# Side-chain preferences of a minibinder against a lineage-specific thermal regulator

The surface covered by the binder, on the lineage-specific thermal regulator protein from Bacillaceae, ran from an acidic turn along the face of a helix to neighbouring strands bearing an exposed tryptophan. The binder was a three-helix miniprotein of 68 residues.

Target sequence: MMDERLKRLKHSLDETALGRLRFSEEKMETVINHIRKQEGERDIDVLLVVFQLLVYKKNGHHLTQQLRVRGITRFDGEEGRLYLLLHKLENQSYLSSSWESDVKYYRLTPKGQRLLKKYETTPGTKKTLFQPLLESVIHV

Starting binder sequence: MTKREKFKKDFKLMKELAERYPEDYPSPELAERILKAFKEFEEELDKSDDDNVDELQKSFYSFFLKYI

Modelled complex:
Amino acid sequence: MMDERLKRLKHSLDETALGRLRFSEEKMETVINHIRKQEGERDIDVLLVVFQLLVYKKNGHHLTQQLRVRGITRFDGEEGRLYLLLHKLENQSYLSSSWESDVKYYRLTPKGQRLLKKYETTPGTKKTLFQPLLESVIHV
Amino acid sequence: MTKREKFKKDFKLMKELAERYPEDYPSPELAERILKAFKEFEEELDKSDDDNVDELQKSFYSFFLKYI
Repeated sequence: MMDERLKRLKHSLDETALGRLRFSEEKMETVINHIRKQEGERDIDVLLVVFQLLVYKKNGHHLTQQLRVRGITRFDGEEGRLYLLLHKLENQSYLSSSWESDVKYYRLTPKGQRLLKKYETTPGTKKTLFQPLLESVIHV
Repeated sequence: MTKREKFKKDFKLMKELAERYPEDYPSPELAERILKAFKEFEEELDKSDDDNVDELQKSFYSFFLKYI
């Protein structure tokens, strides 16, 4: 009785093992493609959080700290990449900078505010709105 | 790339951007001070190795993130 159940389970697992091998390879490729997609979407999420954080002006040090609070650690040990991103966004008129007491601050421009507002009022448009910007600020 | 090589690459780009728009500084005195500090940090970075570059990087970011 126990041997018959084990036999049937073993046979089912053997047939499922062939399907699992194929399914595992399909799942692995799906996972790899999902990881590649998520890396691009994480970059979009970083842009979105930068926009959200710069509704009120912040210096680079404060912005770095607030990105960490939001769980964004990609700039840890590479804070120069955040500085370069901010300058690219300023060159495209999404940000402006100002000086107070010899400290440089960044803030969204009206152009940047309009992009953020479109996202906030039209859920599900994150990729459509931010992907072109992401591609323009990624390394040349 | 090593940590040192990554920081040198980023530092060079940041230095080029800081030099590109000198009119964006609030005074000529601050501009001179910041650009001189970039030169001094570049010299220290060139003397650095993988053992001490982390302290140089922390020192640079603690000073410069509010200016750049």

The binder's first helix lay along target residues E78 to H87, while the following loop and second helix met the target's W99. The third helix and C-terminus reached from the target's G77 across Y83 to K104 and Y106. Each mutant carried one or more swaps made on the best design so far, here called the template. All structures and effects on binding were computed predictions, not measurements.

## The tryptophan and the helical face

The first mutant carried D24F, at a loop residue whose backbone hydrogen-bonded to the target's W99. The predicted affinity conferred by D24F trailed that of the starting design, which remained the template. The mutant could not be placed reliably on the target. Since a backbone bond needs no particular side chain, aspartate may have mattered by shaping the loop.

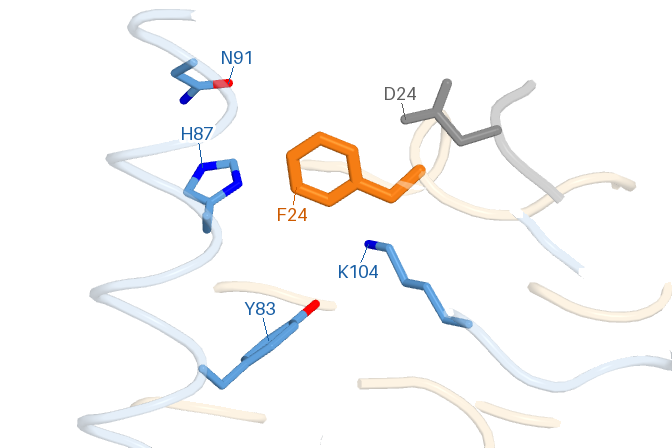
D24F near target residues Y83, H87, N91 and K104, with the old side chain in gray, the new one in orange and the target's residues in blue. Dashes in these pictures mark polar contacts in a single prediction; the text goes by what most predictions agree on, which may be fewer bonds.

E23D, Y61L and S62K came together. In the third helix, Y61 had rested against the target's E79 and G80 and hydrogen-bonded to the G80 backbone, whereas E23 and S62 had no lasting contact. The swaps were expected to improve binding, and all three entered the template. L61 touched only E79, and D23 and K62 stayed off the target. Meanwhile, the binder's D10 gave up its salt bridge to R81, packed against E78 and bonded to the E79 backbone, despite the nearby like charge. The smaller leucine may have let the first helix settle onto the acidic turn, although no swap was tested separately.

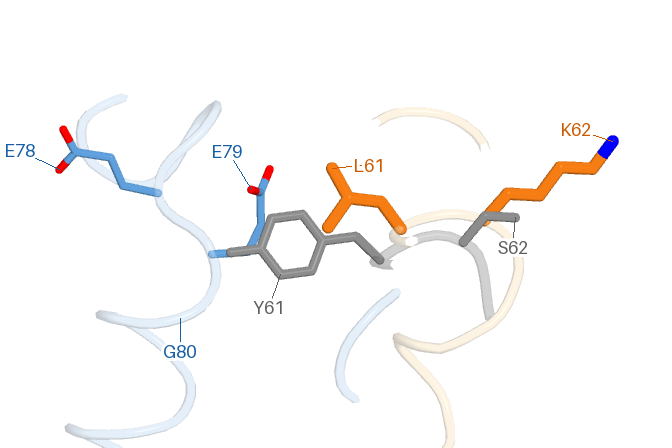
Y61L and S62K, shown with target residues E78, E79 and G80.

I34F replaced a second-helix isoleucine that lay against the target's W99. Modelled binding after the swap was worse than that of the template, and I34 was retained. The phenylalanine made no persistent contact with the target, which suggested that a ring fitted this position less well than a compact, branched side chain.

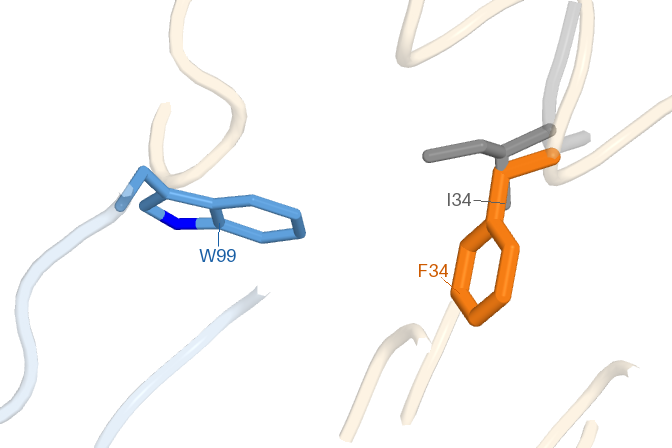
I34F beside the target's W99.

D10E and L17F both altered the first helix. D10 had touched the target's E78 and bonded to the backbone of E79 and G80, while L17 had nestled among Y83, L84 and H87. The computed affinity of this mutant fell far below that of the template, and it was set aside. No dependable binding arrangement emerged. Both swaps preserved chemical character while adding size, so either a longer acid overshot the backbone or a ring crowded the helical face, or perhaps both.

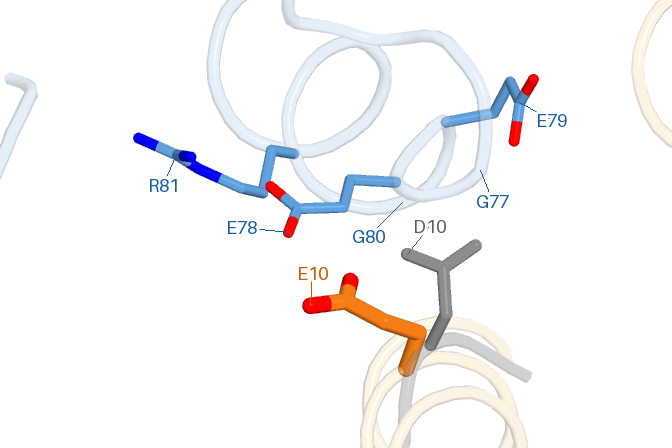
D10E with the target's stretch from G77 to R81.

## The C-terminus and the flanking contacts

Y21Q, D24E and I68A were combined next. Y21 had grazed the target's H87 and N91, the D24 backbone had bonded to W99, and the terminal I68 had leaned on Y83. The combination was predicted to weaken binding and was not kept. Q21 hydrogen-bonded to H87, E24 preserved the bond to W99, and A68 still touched Y83 while adding a backbone bond to Y106. These contacts did not explain the decline, though the loss of nonpolar bulk may have contributed.

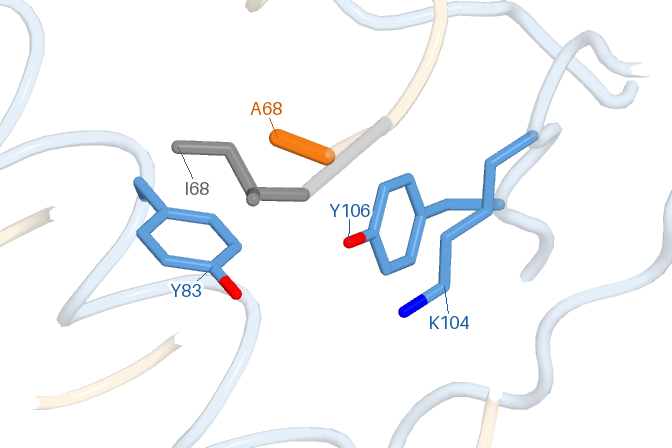
I68A with target residues Y83, K104 and Y106, the old binder superimposed on the new pose.

Y67M and I68F changed the end of the chain, where Y67 had only brushed the target's W99, D102 and K104, and I68 had contacted Y83. Predicted binding after these swaps was far better than that of the template, and the mutant took its place. F68 packed against both Y83 and W99, and its backbone bonded to G60 and Y106. M67 touched D102 and paired its backbone with that of K104, while the binder's M14 gained contact with E79. A phenyl ring bridging the target's aromatic side chains plausibly anchored the terminus, although this mutant alone could not separate the two swaps.

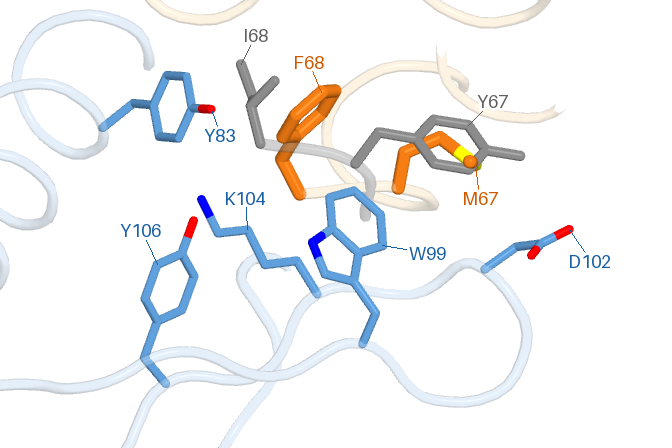
I68F and Y67M among target residues Y83, W99, D102, K104 and Y106.

F63Y was paired with M67F. F63 had no stable contact with the target, whereas M67 had touched D102 and bonded to the K104 backbone. The affinity predicted for the pair trailed that of the template by a wide margin, and neither swap was adopted. F67 lay against W99 and D102, and the backbone bond to K104 passed to the binder's K66. The binder's M14, I34 and F64 lost their respective contacts with E79, W99 and Y83. The tail appeared to have slipped along the target strand, a shift that either swap might have caused.

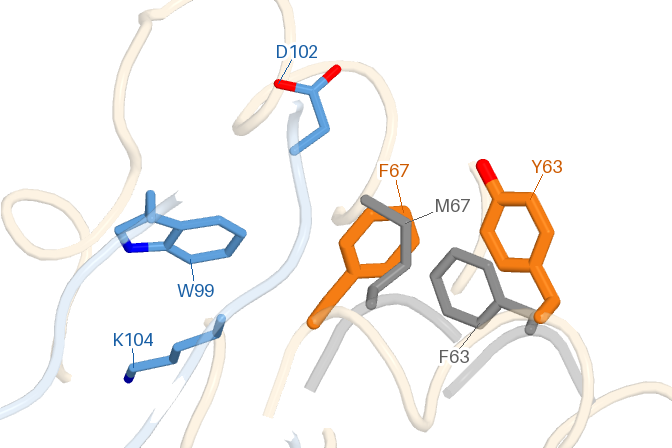
M67F and F63Y, shown with target residues W99, D102 and K104.

D10K, R33L and F68M affected separate regions. D10 had bonded to the backbone of the target's E79 and G80, R33 had formed a salt bridge with D102, and F68 had spanned Y83 and W99. Together they were expected to weaken binding severely, so the template stood. The resulting complex was too uncertain to interpret. Lysine cannot accept hydrogen bonds from backbone amides, leucine cannot form a salt bridge, and methionine lacks a ring, so any of the three could have contributed.

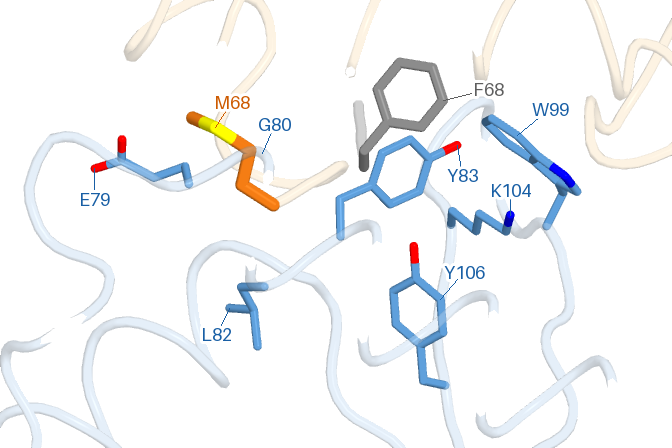
F68M overlaid on the earlier design's pose, with target residues including Y83, W99 and Y106.

L17H and Y21Q converged on the target's H87, which both original residues had touched; L17 had also contacted Y83 and L84. Computed binding after the swaps was far worse than that of the template, and both were discarded. The mutant had no well-defined position on the target. Making both side chains more polar probably removed a hydrophobic cover from this end of the target helix.

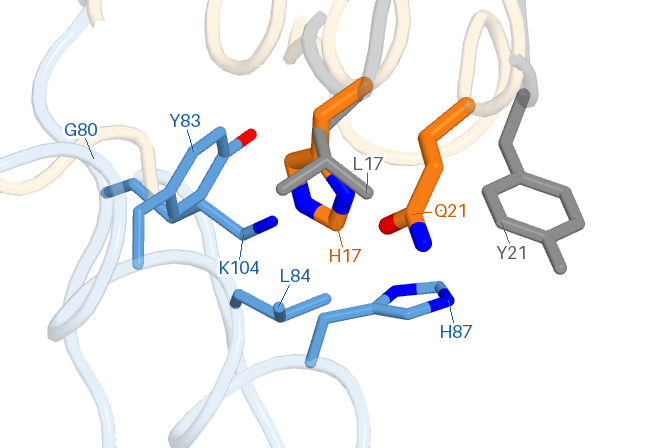
L17H and Y21Q overlaid on the earlier design's pose, near target residues Y83, L84 and H87.

M67K and F68S returned to the terminus, where M67 had met the target's D102 and K104, and the F68 ring had lain against Y83 and W99. The modelled affinity fell far short of that of the template, which was unchanged. No trustworthy contacts could be assigned. Although lysine might have complemented D102, serine offered almost no nonpolar surface to the aromatic patch, a plausible but unisolated cause.

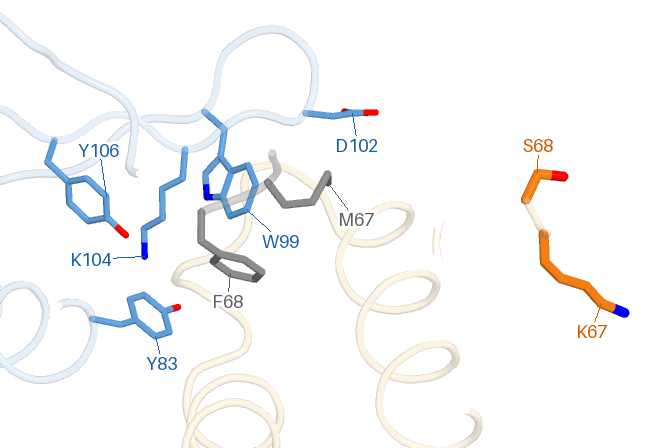
M67K and F68S overlaid on the earlier design's pose, with target residues Y83, W99, D102, K104 and Y106.

## The target strands and their connecting loop

I34Y and L65P replaced residues that had packed against the target's W99 and H61, respectively. The pair was predicted to weaken binding greatly and was not carried forward. Both contacts survived, and Y34 added a hydrogen bond to the D102 backbone. However, the binder's F64 left Y83, M67 left D102 and M14 left E79, while K66 engaged V103 and K104. Proline, lacking an amide hydrogen, may have distorted the end of the third helix, and a ring at position 34 had already been disfavoured on its own.

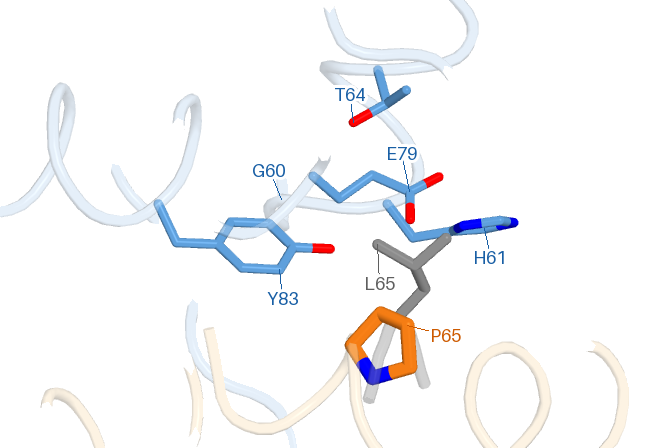
L65P among target residues G60, H61, T64, E79 and Y83.

L30H changed a second-helix leucine that sat against the target's W99 and D102. Predicted binding after this single swap was far worse than that of the template, so leucine stayed. Histidine kept both contacts and added a hydrogen bond to D102. Yet the binder's I34 lost W99, and the backbone bonds from M67 to K104 and from F68 to G60 disappeared. A local polar gain thus seemed to come at the expense of the seating of the C-terminus.

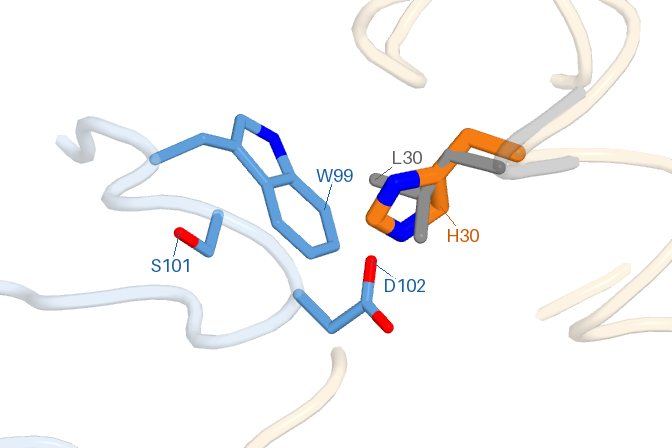
L30H with target residues W99, S101 and D102, the old binder superimposed on the new pose.

M67Y restored the starting tyrosine where methionine had touched the target's D102 and bonded to the K104 backbone. The computed affinity conferred by M67Y exceeded that of the template, and the swap was adopted. Y67 kept the K104 bond without packing against D102. The binder's R20 gained a hydrogen bond to H87, L65 reached Y83, and the F68 backbone bonded to Y83, although I34 lost W99. The benefit therefore seemed to arise from adjustments across the interface. This reversal also pointed to I68F as the source of the earlier gain at the terminus.

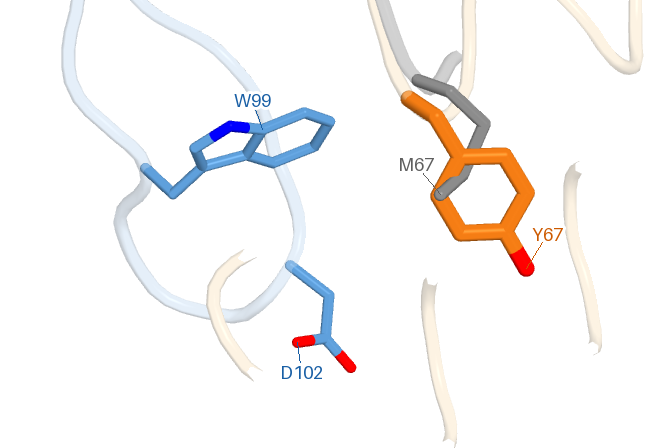
M67Y beside target residues W99 and D102.

## The binder's loop and adjoining helices

R20H, P26E and K66M formed the next mutant. R20 had hydrogen-bonded to the target's H87, P26 had rested on W99, and K66 had only skimmed V103. The swaps were expected to weaken binding sharply and were dropped. The binder's placement was unresolved. Among the possible causes, glutamate replaced a rigid, nonpolar partner of W99 with a flexible acid near the target's D102.

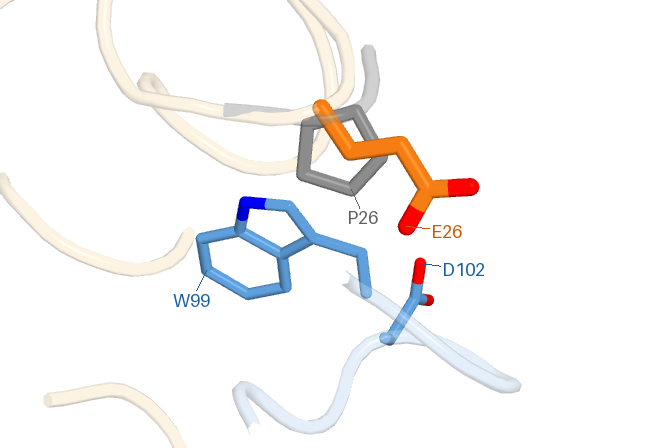
P26E near target residues W99 and D102.

P26K and L30M altered two neighbours of the target's W99, of which L30 had also touched D102. Modelled binding after the swaps was much worse than that of the template, which was retained. No credible complex was obtained. Both new side chains were longer and more flexible, and they may have loosened a preformed cradle for the tryptophan.

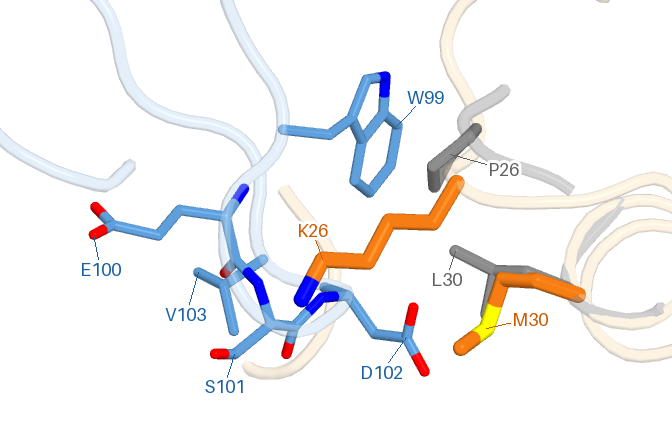
P26K and L30M overlaid on the earlier design's pose, with target residues W99 to V103.

L13Y, L61Y and Y67H were introduced together. L13 had contacted the target's G80 and L84, L61 had touched E79, and Y67 had paired with the K104 backbone. The predicted affinity lagged far behind that of the template, and none was kept. Y13 touched only L84, while H67 held the K104 bond and added contacts with D102. Y61 spread from G77 to G80 and bonded to the G80 backbone, but the binder's D10 lost its bond to E79, as did R20 with H87. This echoed the starting design and suggested that tyrosine at 61 competed with D10 for the turn, although the other swaps could also have been responsible.

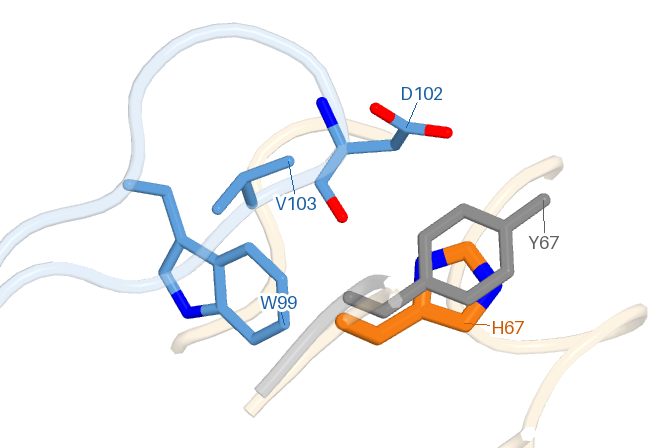
Y67H with target residues W99, D102 and V103.

M14S, L17Y and F64Y all faced the target helix, where M14 had covered E79 and G80, L17 had touched Y83 and H87, and F64 had met Y83. They were predicted to weaken binding substantially, and the template stood. The bound geometry remained doubtful. Each swap put a hydroxyl group into a nonpolar cluster, and the changes in size probably disturbed its packing as well.

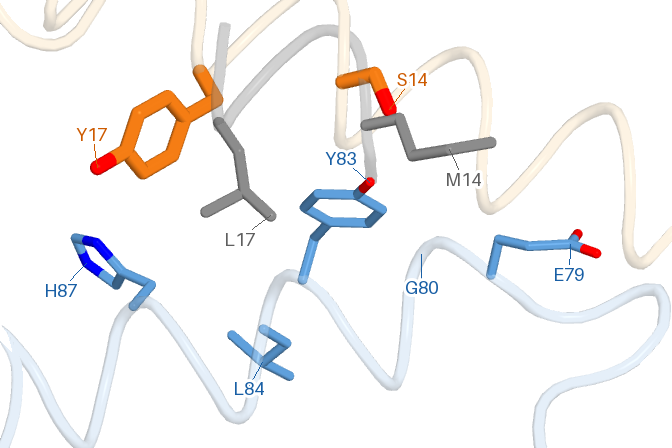
L17Y and M14S overlaid on the earlier design's pose, with target residues E79, G80, Y83, L84 and H87.

P26T and L30E replaced the proline against the target's W99 and the leucine against W99 and D102. Computed binding after the swaps was far worse than that of the template, and they were rejected. No reliable pose was found. Threonine presumably relaxed the loop, while glutamate would have exchanged hydrophobic contact for a charge repelled by D102.

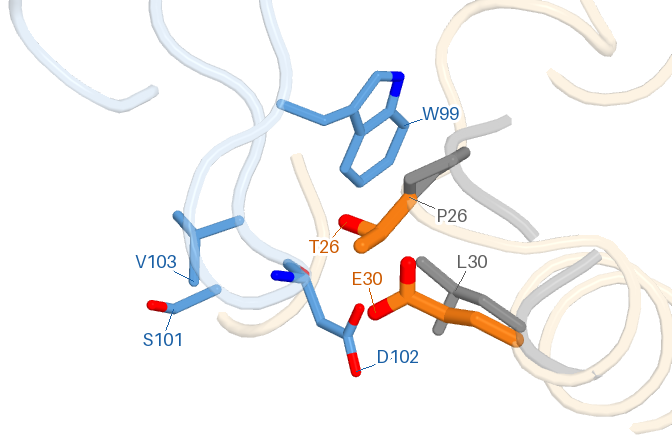
L30E and P26T overlaid on the earlier design's pose, with target residues W99, S101, D102 and V103.

## The interface as a whole

The best design was the template established by M67Y, which differed from the start by E23D, Y61L, S62K and I68F. Its interface was modelled with confidence, and its predicted binding was far better than that of the starting design.

Final binder sequence: MTKREKFKKDFKLMKELAERYPDDYPSPELAERILKAFKEFEEELDKSDDDNVDELQKSFLKFFLKYF

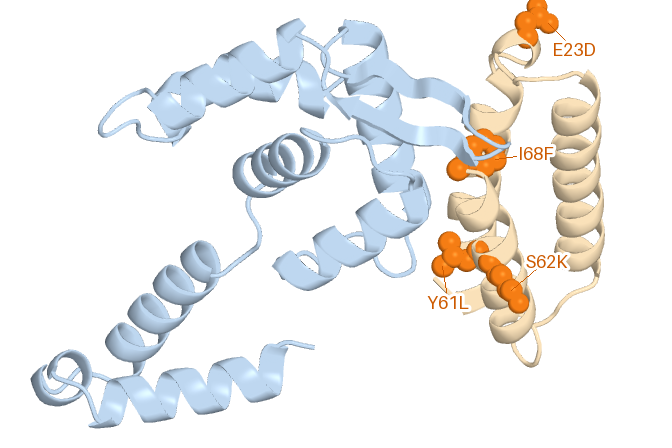
The final complex, with the target in pale blue, the binder in pale orange and the side chains that differ from the start as orange spheres.

The predictions most clearly favoured phenylalanine at binder position 68, spanning the target's Y83 and W99, with the terminal backbone bonded to G60, K104 and Y106. Tyrosine was preferred to methionine at 67. Around W99, they favoured aspartate at 24, proline at 26 and the aliphatic L30 and I34. Along the target helix, they favoured the nonpolar binder residues L13, M14, L17, F64 and L65, with R20 and Y21 meeting H87. At the acidic turn, they favoured a short aspartate at 10 to bond with the backbone, accompanied by leucine at 61. Only the preferences at 24, 30, 34, 67 and 68 could be traced to individual swaps.

The predictions argued against rings at 17 or 34, polar residues at 30, replacement of P26, proline at 65 and a non-aromatic terminal residue. Extra hydrogen bonds were a poor guide on their own, since several mutants gained one locally while losing contacts elsewhere and declining in predicted binding.